# Nanobody substitutions against a PASTA domain-containing protein

The target is a bacterial PASTA domain-containing protein, possibly a single domain of it.

Target sequence: MELPDVIGFTLDEALSEIRDKGFFVDKVLVTKPVKATEPLGTGRVVRLLLIDEVKVQVIVAHQDYEKGGVQYGI

Starting nanobody, numbered sequentially: QVQLVEYGGGSVQAGGYLRLSCVASGSGVRIDLAGWYRQAPGKERELVASITSGGRTNYADSVKGRFTISRDNAKNTVYLQMNSLKPEDTAVYYCAADLINDPYRLYWGQGTQVTVSS

In silico complex, binder last:
């Protein structure tokens, strides 16, 4: 089976495509910049990790984060 | 409180058949992608079959034409019909499912032993 190309999708869009292709979503991991405290905006898939032949972990990042009372873009 | 429970495992002679069931229980549980994995002694756990919410199926090459996966959404149940069983099919069979109301993790059953003797 071939992993779907979902980099840049919103999480919900990606999960639908991944399962439609027959891959199980093992877990979802959110990554953030080091000092970021609160995500801003829509989370998007930045990476898929294939754990076995049909299980994936989905890594999501947000475009912007709040950092100690200061907002950071991208 | 979500549980997946497998039923129907056991011992059978080669050429025989078994039918496994996997029942999902819990408040509001709805199965999305579901499937069956198996693990033989000394081997890695491998996908046997999967079925999407729309009913599209996928099978490992080693079981194509012999095994059939199906589902009954009203009963939150997934089935594996195993025909023409071979000793190589001997394994612990696990149900796995992604759930609609908790879509961010994979659920597993405890497994059921299938033993096929020659």
């Amino acid at each position: 089976m071939e992993l779907p190309d979902v980099i840049g999708f919103t999480l919900d869009e990606a999960l639908s495509e991944i399962r439609d292709k027959g891959f199980f979503v093992d877990k979802v991991l959110v990554t953030k910049p080091v000092k970021a405290t609160e995500p801003l905006g829509t989370g998007r898939v930045v990476r898929l990790l294939l754990i076995d032949e049909v299980k994936v972990q989905v890594i999501v990042a947000h475009q912007d984060y709040e950092k100690g009372g200061v907002q950071y873009g991208i | 409180q979500v549980q997946l429970v497998e039923y129907g495992g056991g011992s059978v002679q080669a050429g025989g058949y078994l039918r496994l069931s996997c029942v999902a229980s819990g408040s509001g549980v709805r199965i999305d992608l579901a499937g069956w994995y198996r693990q033989a002694p000394g081997k890695e756990r491998e996908l046997v079959a999967s079925i999407t919410s729309g009913g599209r199926t996928n099978y490992a090459d080693s079981v194509k034409g012999r095994f059939t996966i199906s589902r009954d959404n009203a009963k939150n149940t997934v089935y594996l019909q195993m025909n023409s069983l071979k000793p190589e099919d001997t394994a612990v069979y696990y149900c796995a499912a992604d759930l609609i109301n908790d879509p961010y993790r994979l659920y597993w059953g405890q497994g059921t032993q299938v033993t096929v003797s020659s």

All structures and binding outcomes here are computer predictions, not measurements.

## Around target Arg19 and Asp20

The first mutant has asparagine in place of both Thr52 and Asp98. Binder Thr52 grazes target Arg19 and Asp20, while Asp98 rests against target Arg19 and Val25, hydrogen-bonding to the latter's backbone. How would you describe the impact on predicted binding?

Prediction: Positive, most likely. This mutant becomes the template, the design on which further substitutions are made. Asn98 keeps the aspartate's contacts and Asn52 bonds to the target's Asp20 backbone, although binder Arg56 and Pro103 lose hydrogen bonds. Neither substitution can be credited alone.

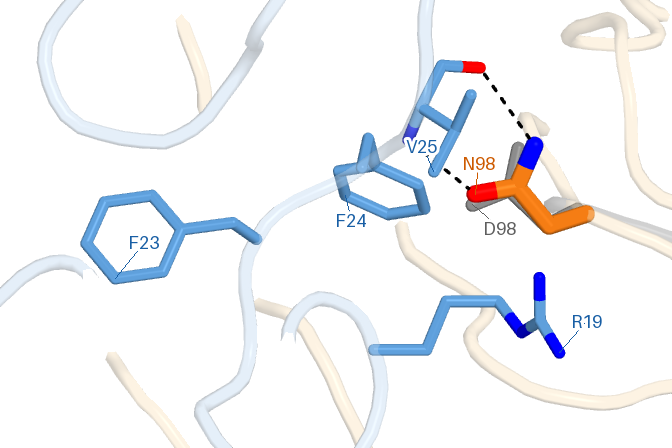
Asparagine in place of Asp98 beside target Arg19 and Val25, with the old side chain gray, the new one orange and target residues blue. Throughout, dashed lines are the polar contacts of just the one model drawn; a bond that most other predictions lack is treated as absent in the text.

Binder Gly54 and Ile100 make no steady contact with the target. Would aspartate in place of Gly54, with leucine in place of Ile100, be expected to mature affinity?

Prediction: Yes, modelled affinity improves, and both substitutions join the template. Leu100 brushes target Arg19, and binder Arg56 regains its bond to the target's Asp20 backbone. Asp54 sits near that same negative residue, normally a repulsive arrangement, so the contacts do not readily explain the gain.

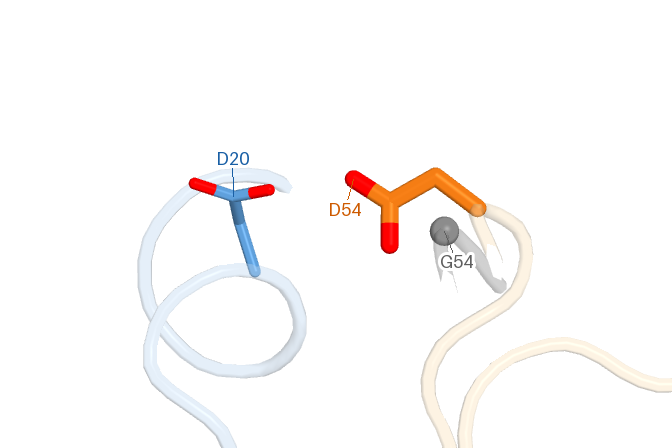
Aspartate in place of Gly54, near target Asp20.

Binder Asp32 forms a salt bridge with target Arg19, and its CDR1 neighbour Leu33 lies against target Arg19, Gly22, Phe23 and Phe24. True or false: with histidine in place of Asp32 and glycine in place of Leu33, predicted binding falls below the template's.

Prediction: True, it falls far below, and the template stays. The mutant cannot be placed reliably on the target. Removing a complementary charge and a hydrophobic side chain together may leave CDR1 too little to hold.

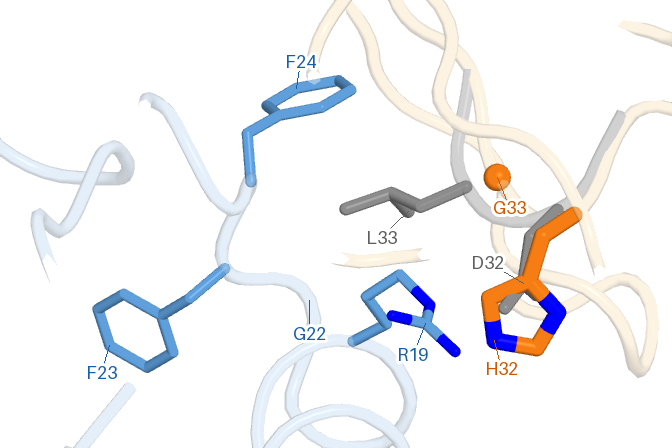
Histidine in place of Asp32 and glycine in place of Leu33, overlaid on the template's pose by target Arg19 and Phe24.

## CDR3 and its neighbours along target Phe24 to Asp26

Binder Pro103 touches target Leu15. Binder Leu106 nestles against target Phe24, Asp26 and Lys55, with backbone hydrogen bonds to Val25 and Asp26. Verdict on tyrosine in place of Pro103 and lysine in place of Leu106?

Prediction: Highly detrimental, so neither is kept. No dependable complex emerges. Losing proline may loosen the loop, while lysine would bring a positive charge close to target Lys55.

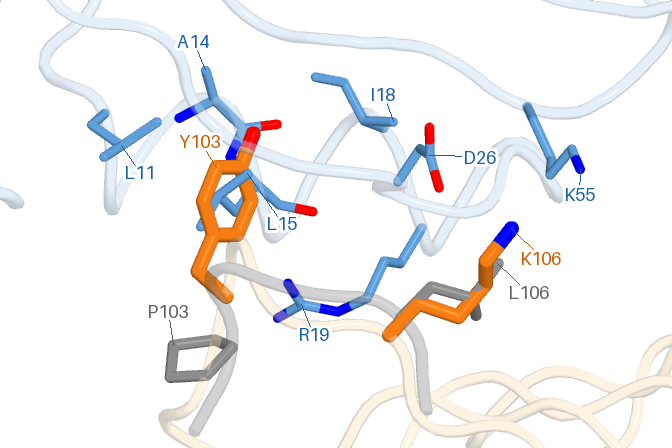
Tyrosine in place of Pro103 and lysine in place of Leu106, overlaid on the template's pose near target Leu15, Asp26 and Lys55.

Binder Asn52 bonds to the target's Asp20 backbone, while Asn98 bonds to the target's Val25 backbone and touches Arg19. How would tyrosine in place of Asn52 and phenylalanine in place of Asn98 affect modelled binding?

Prediction: Very negatively, most likely, and the template stands. The nanobody docks differently, with Tyr52 skimming target Ile7 and Phe98 against target Val46, Arg47 and Ile59. The rings probably fit poorly where small polar groups meet the target's backbone.

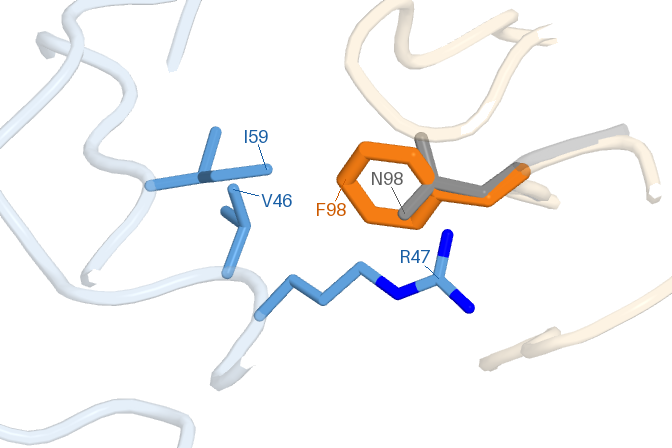
Phenylalanine in place of Asn98 near target Val46, Arg47 and Ile59, with the template overlaid on the mutant's pose.

Binder Leu33 covers target Arg19 and Gly22 through Phe24, whereas Asn58 only just reaches target Met1 and Val54. Would glycine in place of Leu33, with leucine in place of Asn58, be predicted to mature affinity?

Prediction: No, computed affinity stays about flat, and the template is unchanged. Gly33 hardly meets target Phe24, and Leu58 remains peripheral. Binder Tyr37 trades target Phe24 for a hydrogen bond to Asp52, and binder Leu47 gains target Glu53, perhaps offsetting the lost packing. Since glycine is tolerated here, His32 becomes the likelier culprit in the earlier CDR1 mutant.

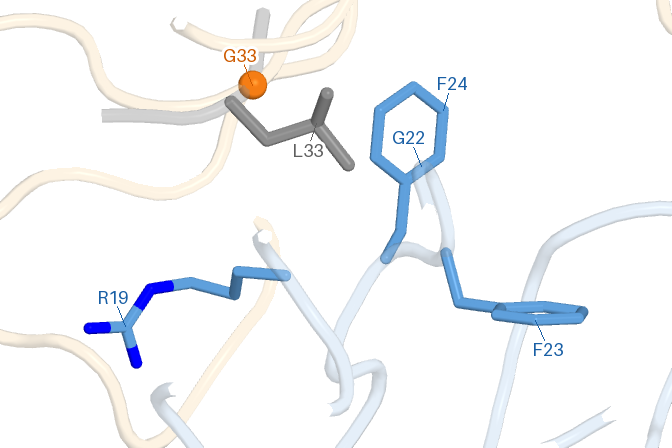
Glycine in place of Leu33, beside target Arg19, Gly22, Phe23 and Phe24.

Binder Gly35 grazes target Phe24, while Leu106 sits against target Phe24, Asp26 and Lys55. True or false: with phenylalanine in place of Gly35 and tyrosine in place of Leu106, the nanobody is expected to bind less well than the template.

Prediction: True, by a wide margin, so both are dropped. No trustworthy binding arrangement is found, possibly because the added rings crowd target Phe24.

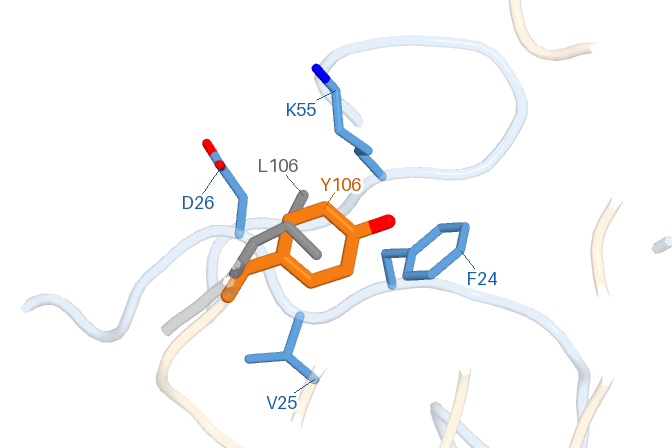
Tyrosine in place of Leu106, overlaid on the template's pose beside target Phe24, Asp26 and Lys55.

## Charged side chains facing target Arg19 to Asp26

Binder Asp32 pairs with the charge of target Arg19, and Leu33 spans that arginine and target Gly22 through Phe24. Verdict on tyrosine in place of Asp32 and serine in place of Leu33?

Prediction: Detrimental, and the template remains. Tyr32 leans on target Arg19 and hydrogen-bonds to Asp20, but the salt bridge is gone. Ser33 reaches only target Phe24. Because even glycine can be tolerated at binder position 33, the lost charge is the more plausible cause.

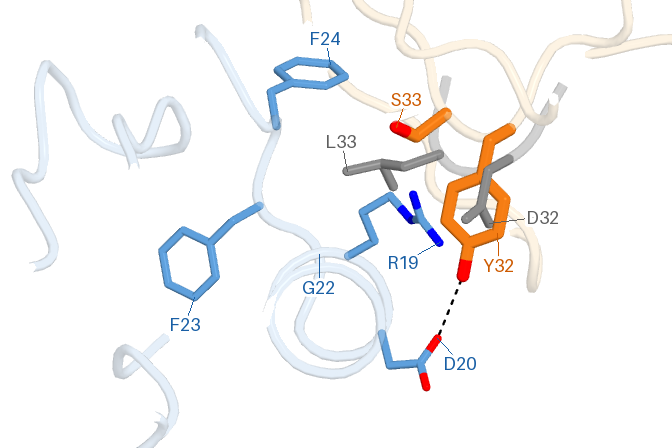
Tyrosine in place of Asp32 and serine in place of Leu33, with target Arg19, Asp20 and Phe24.

Binder Arg56 holds target Asp20 through a salt bridge and a bond to its backbone, while Arg105 lightly touches target Val25 and Asp26. What impact on predicted binding follows from tyrosine in place of Arg56 and lysine in place of Arg105?

Prediction: Strongly negative, most likely, so neither carries forward. Tyr56 finds no steady partner, while Lys105 keeps the same light contacts. Binder Pro103 also loses target Leu15, and binder Tyr104 loses target Asp12 and Leu40. Both the missing charge pair and a looser CDR3 may contribute.

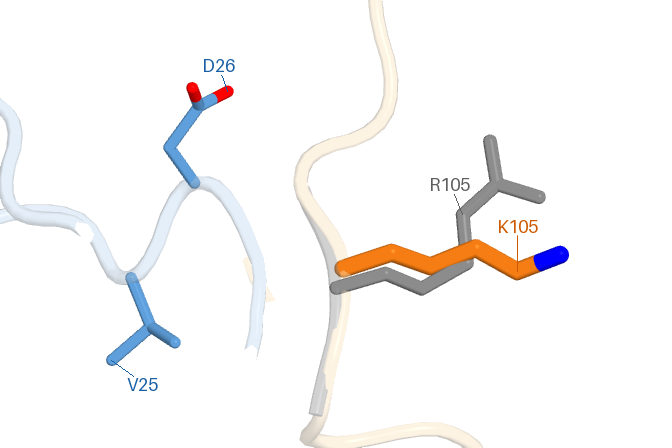
Lysine in place of Arg105, next to target Val25 and Asp26.

Binder Ala34 just meets target Phe24, and Arg105 skims target Val25 and Asp26. Would tyrosine in place of Ala34, with asparagine in place of Arg105, be expected to mature affinity?

Prediction: No, computed affinity erodes sharply, and the template holds. The mutant's position on the target is uncertain. Such faint original contacts do not explain this, though tyrosine's bulk might distort the nanobody itself.

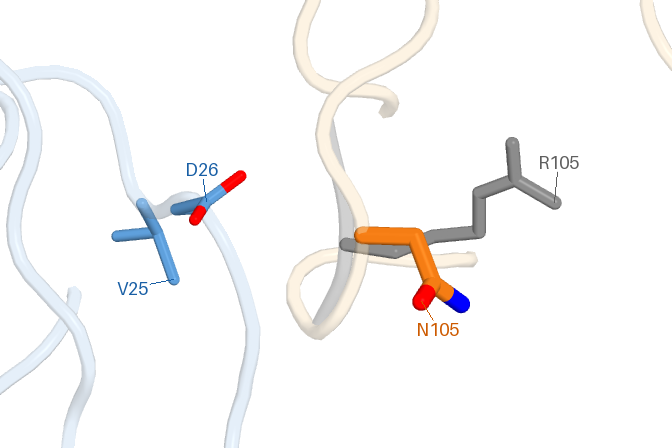
Asparagine in place of Arg105, with target Val25 and Asp26.

## The nonpolar surfaces at target Phe24 and Leu15

Binder Leu100 brushes target Arg19, while Leu106 touches target Phe24 and pairs its backbone with Val25 and Asp26. True or false: phenylalanine in place of Leu100 and proline in place of Leu106 leave modelled binding weaker than the template's.

Prediction: True, far weaker, and both are discarded. No convincing complex forms. Proline lacks the amide hydrogen used in backbone pairing, a likely problem, although Phe100 may share the blame.

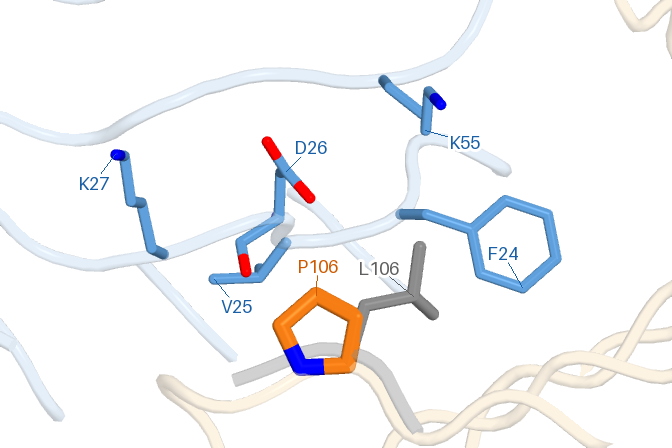
Proline in place of Leu106, overlaid on the template's pose along target Phe24, Val25 and Asp26.

Binder Leu33 and Leu106 both press against target Phe24. Verdict on tyrosine in place of each?

Prediction: Severely detrimental, so the leucines stay. The mutant has no reliable docking position. As with the earlier Tyr106 mutant, crowding around target Phe24 is plausible, but the two substitutions cannot be separated.

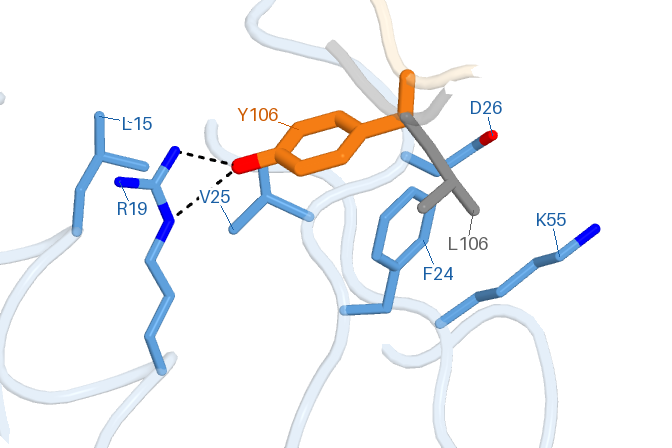
Tyrosine in place of Leu106, among target Arg19, Phe24, Asp26 and Lys55.

Binder Asn58 grazes target Met1 and Val54. Binder Tyr104 lies among target Leu11, Leu15, Val28 and Leu40, hydrogen-bonding to Asp12 and the backbones of Val28 and Gly41. How would you describe the predicted impact of phenylalanine in place of Asn58 and valine in place of Tyr104?

Prediction: Very negative, most likely, leaving the template as it is. Phe58 gains packing against target Met1, Lys21 and Gly22, but Val104 retains only target Val28, and binder Leu106 loses its backbone pairing. Valine is probably too short to fill the tyrosine's patch, and it has no hydroxyl.

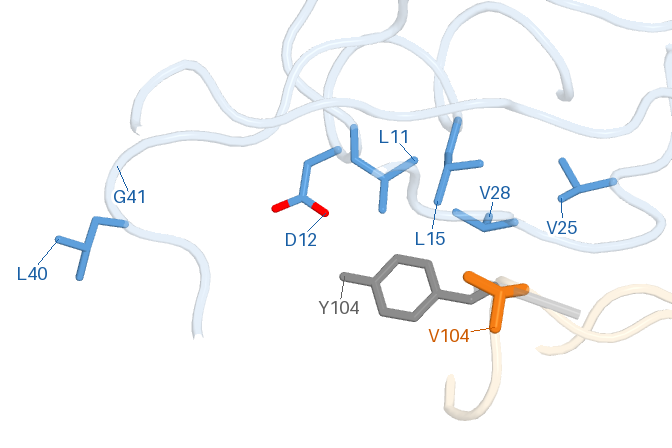
Valine in place of Tyr104, with target Leu11, Asp12, Leu15, Val28 and Leu40.

Binder Leu33 rests on target Arg19 and Gly22 through Phe24, and Asn52 bonds to the target's Asp20 backbone. Would isoleucine in place of Leu33, with threonine in place of Asn52, be predicted to mature affinity?

Prediction: Yes, modelled affinity rises, and this mutant becomes the template. Ile33 keeps leucine's partners, while the restored Thr52 gives up the hydrogen bond and merely brushes target Arg19 and Gly22. Binder Tyr37 leaves target Phe24 and bonds to Asp52. Isoleucine's shape may fit better, but the contacts offer no clear explanation.

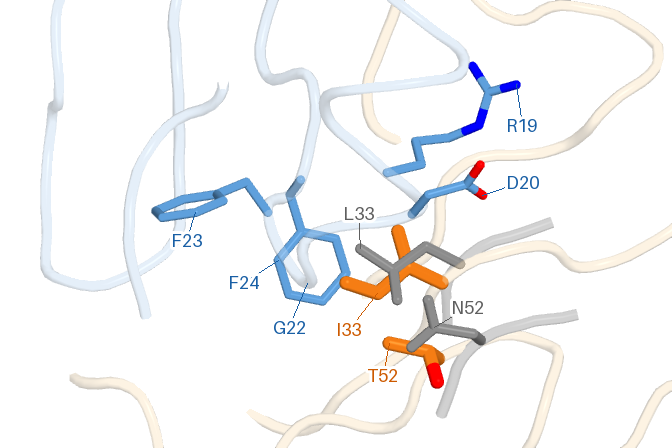
Isoleucine in place of Leu33 and threonine in place of Asn52, beside target Arg19, Asp20, Gly22 and Phe24.

Binder Ser50 and Leu106 both contact target Phe24, and the leucine also touches target Lys55 and pairs backbones with Asp26. True or false: with glutamine in place of Ser50 and histidine in place of Leu106, expected binding falls short of the template's.

Prediction: True, far short, and neither is retained. The complex cannot be modelled with confidence. A longer polar side chain and a polar ring probably suit target Phe24 poorly.

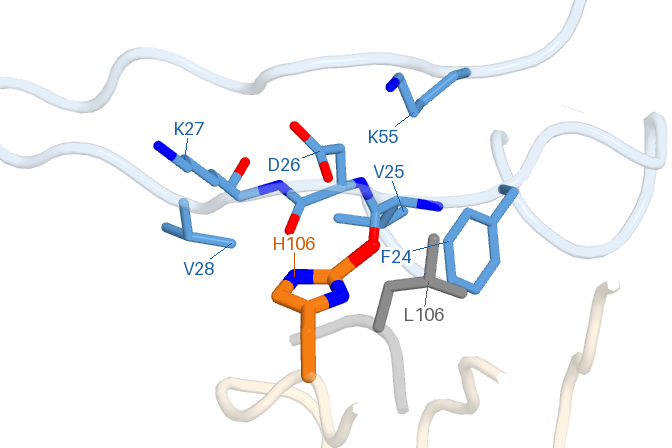
Histidine in place of Leu106, near target Phe24, Asp26 and Lys55.

Binder Ile33 covers target Arg19 and Gly22 through Phe24, while Asn58 scarcely reaches target Met1 and Val54. Verdict on phenylalanine in place of Ile33 and serine in place of Asn58?

Prediction: Detrimental, so the template stands. Phe33 meets the same residues, and Ser58 has no steady contact. Target Phe24 exchanges binder Ser50 for Tyr37 and Ala96, and that tyrosine loses target Asp52 and Lys55. The larger ring may be pushing this region into a poorer fit.

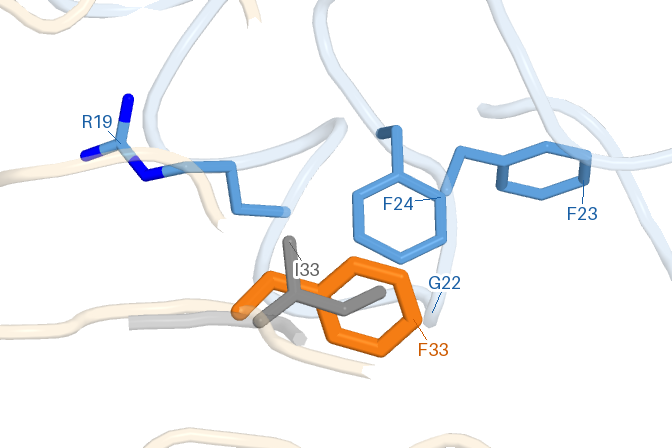
Phenylalanine in place of Ile33, against target Arg19, Gly22, Phe23 and Phe24.

Binder Ala96 lightly touches target Phe24, while Leu106 lies against target Phe24, Asp26 and Lys55. How would arginine in place of Ala96 and alanine in place of Leu106 affect computed binding?

Prediction: Very negatively, most likely, and both are set aside. No credible docking results. Arginine may force bulk and charge into a tight space, while alanine would remove much of leucine's packing.

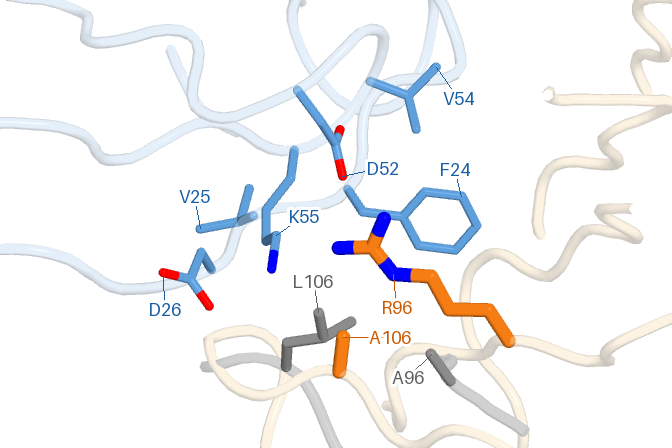
Arginine in place of Ala96 and alanine in place of Leu106, with target Phe24, Asp26, Asp52 and Lys55.

Binder Ala96 borders target Phe24, and Tyr104 covers target Leu11, Leu15, Val28 and Leu40 while bonding to Asp12. Would phenylalanine in place of Ala96, with glycine in place of Tyr104, be expected to mature affinity?

Prediction: No, predicted affinity drops steeply, and neither is adopted. The mutant finds no well-defined position on the target. Glycine would leave the tyrosine's patch empty, echoing the valine mutant, and Phe96 may add crowding.

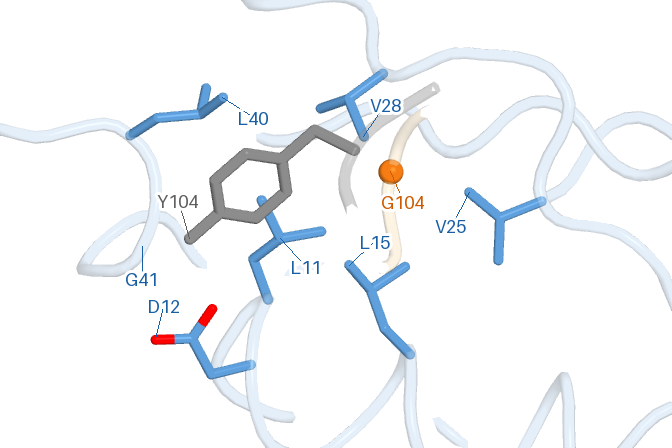
Glycine in place of Tyr104, overlaid on the template's pose among target Leu11, Asp12, Leu15 and Val28.

## The whole interface

The best design differs from the start by Ile33, Asp54, Asn98 and Leu100. It is predicted to bind far better than the starting nanobody, with moderate confidence in its modelled interface.

Final nanobody: QVQLVEYGGGSVQAGGYLRLSCVASGSGVRIDIAGWYRQAPGKERELVASITSDGRTNYADSVKGRFTISRDNAKNTVYLQMNSLKPEDTAVYYCAANLLNDPYRLYWGQGTQVTVSS

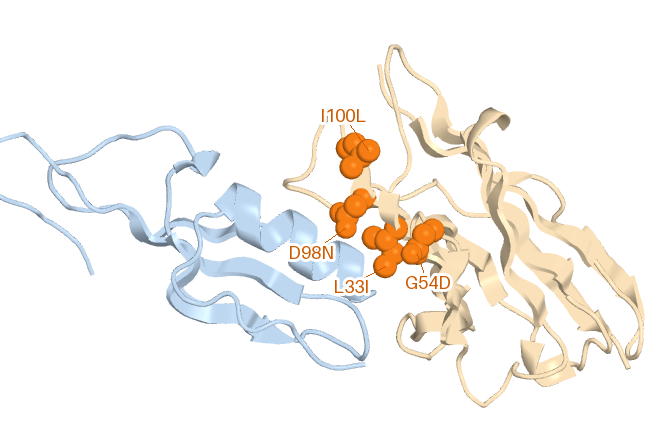
The final complex, with the target pale blue, the binder pale orange and side chains that differ from the start as orange spheres.

The predictions favor two CDR3 anchors: aromatic Tyr104 on the patch around target Leu15, and aliphatic Leu106 against target Phe24, its backbone paired with Asp26. Every mutant replacing either fares far worse, though always alongside a second substitution. They also favor complementary charges, with binder Asp32 facing target Arg19 and binder Arg56 facing target Asp20, and a small polar residue such as Asn98 bonding to the target's Val25 backbone.

Binder position 33 is more forgiving, with isoleucine present in the best design. Bulky replacements at binder positions 34, 35, 50 and 96 appear only in mutants predicted to bind far worse, so the safer choice is to keep these small and avoid crowding target Phe24.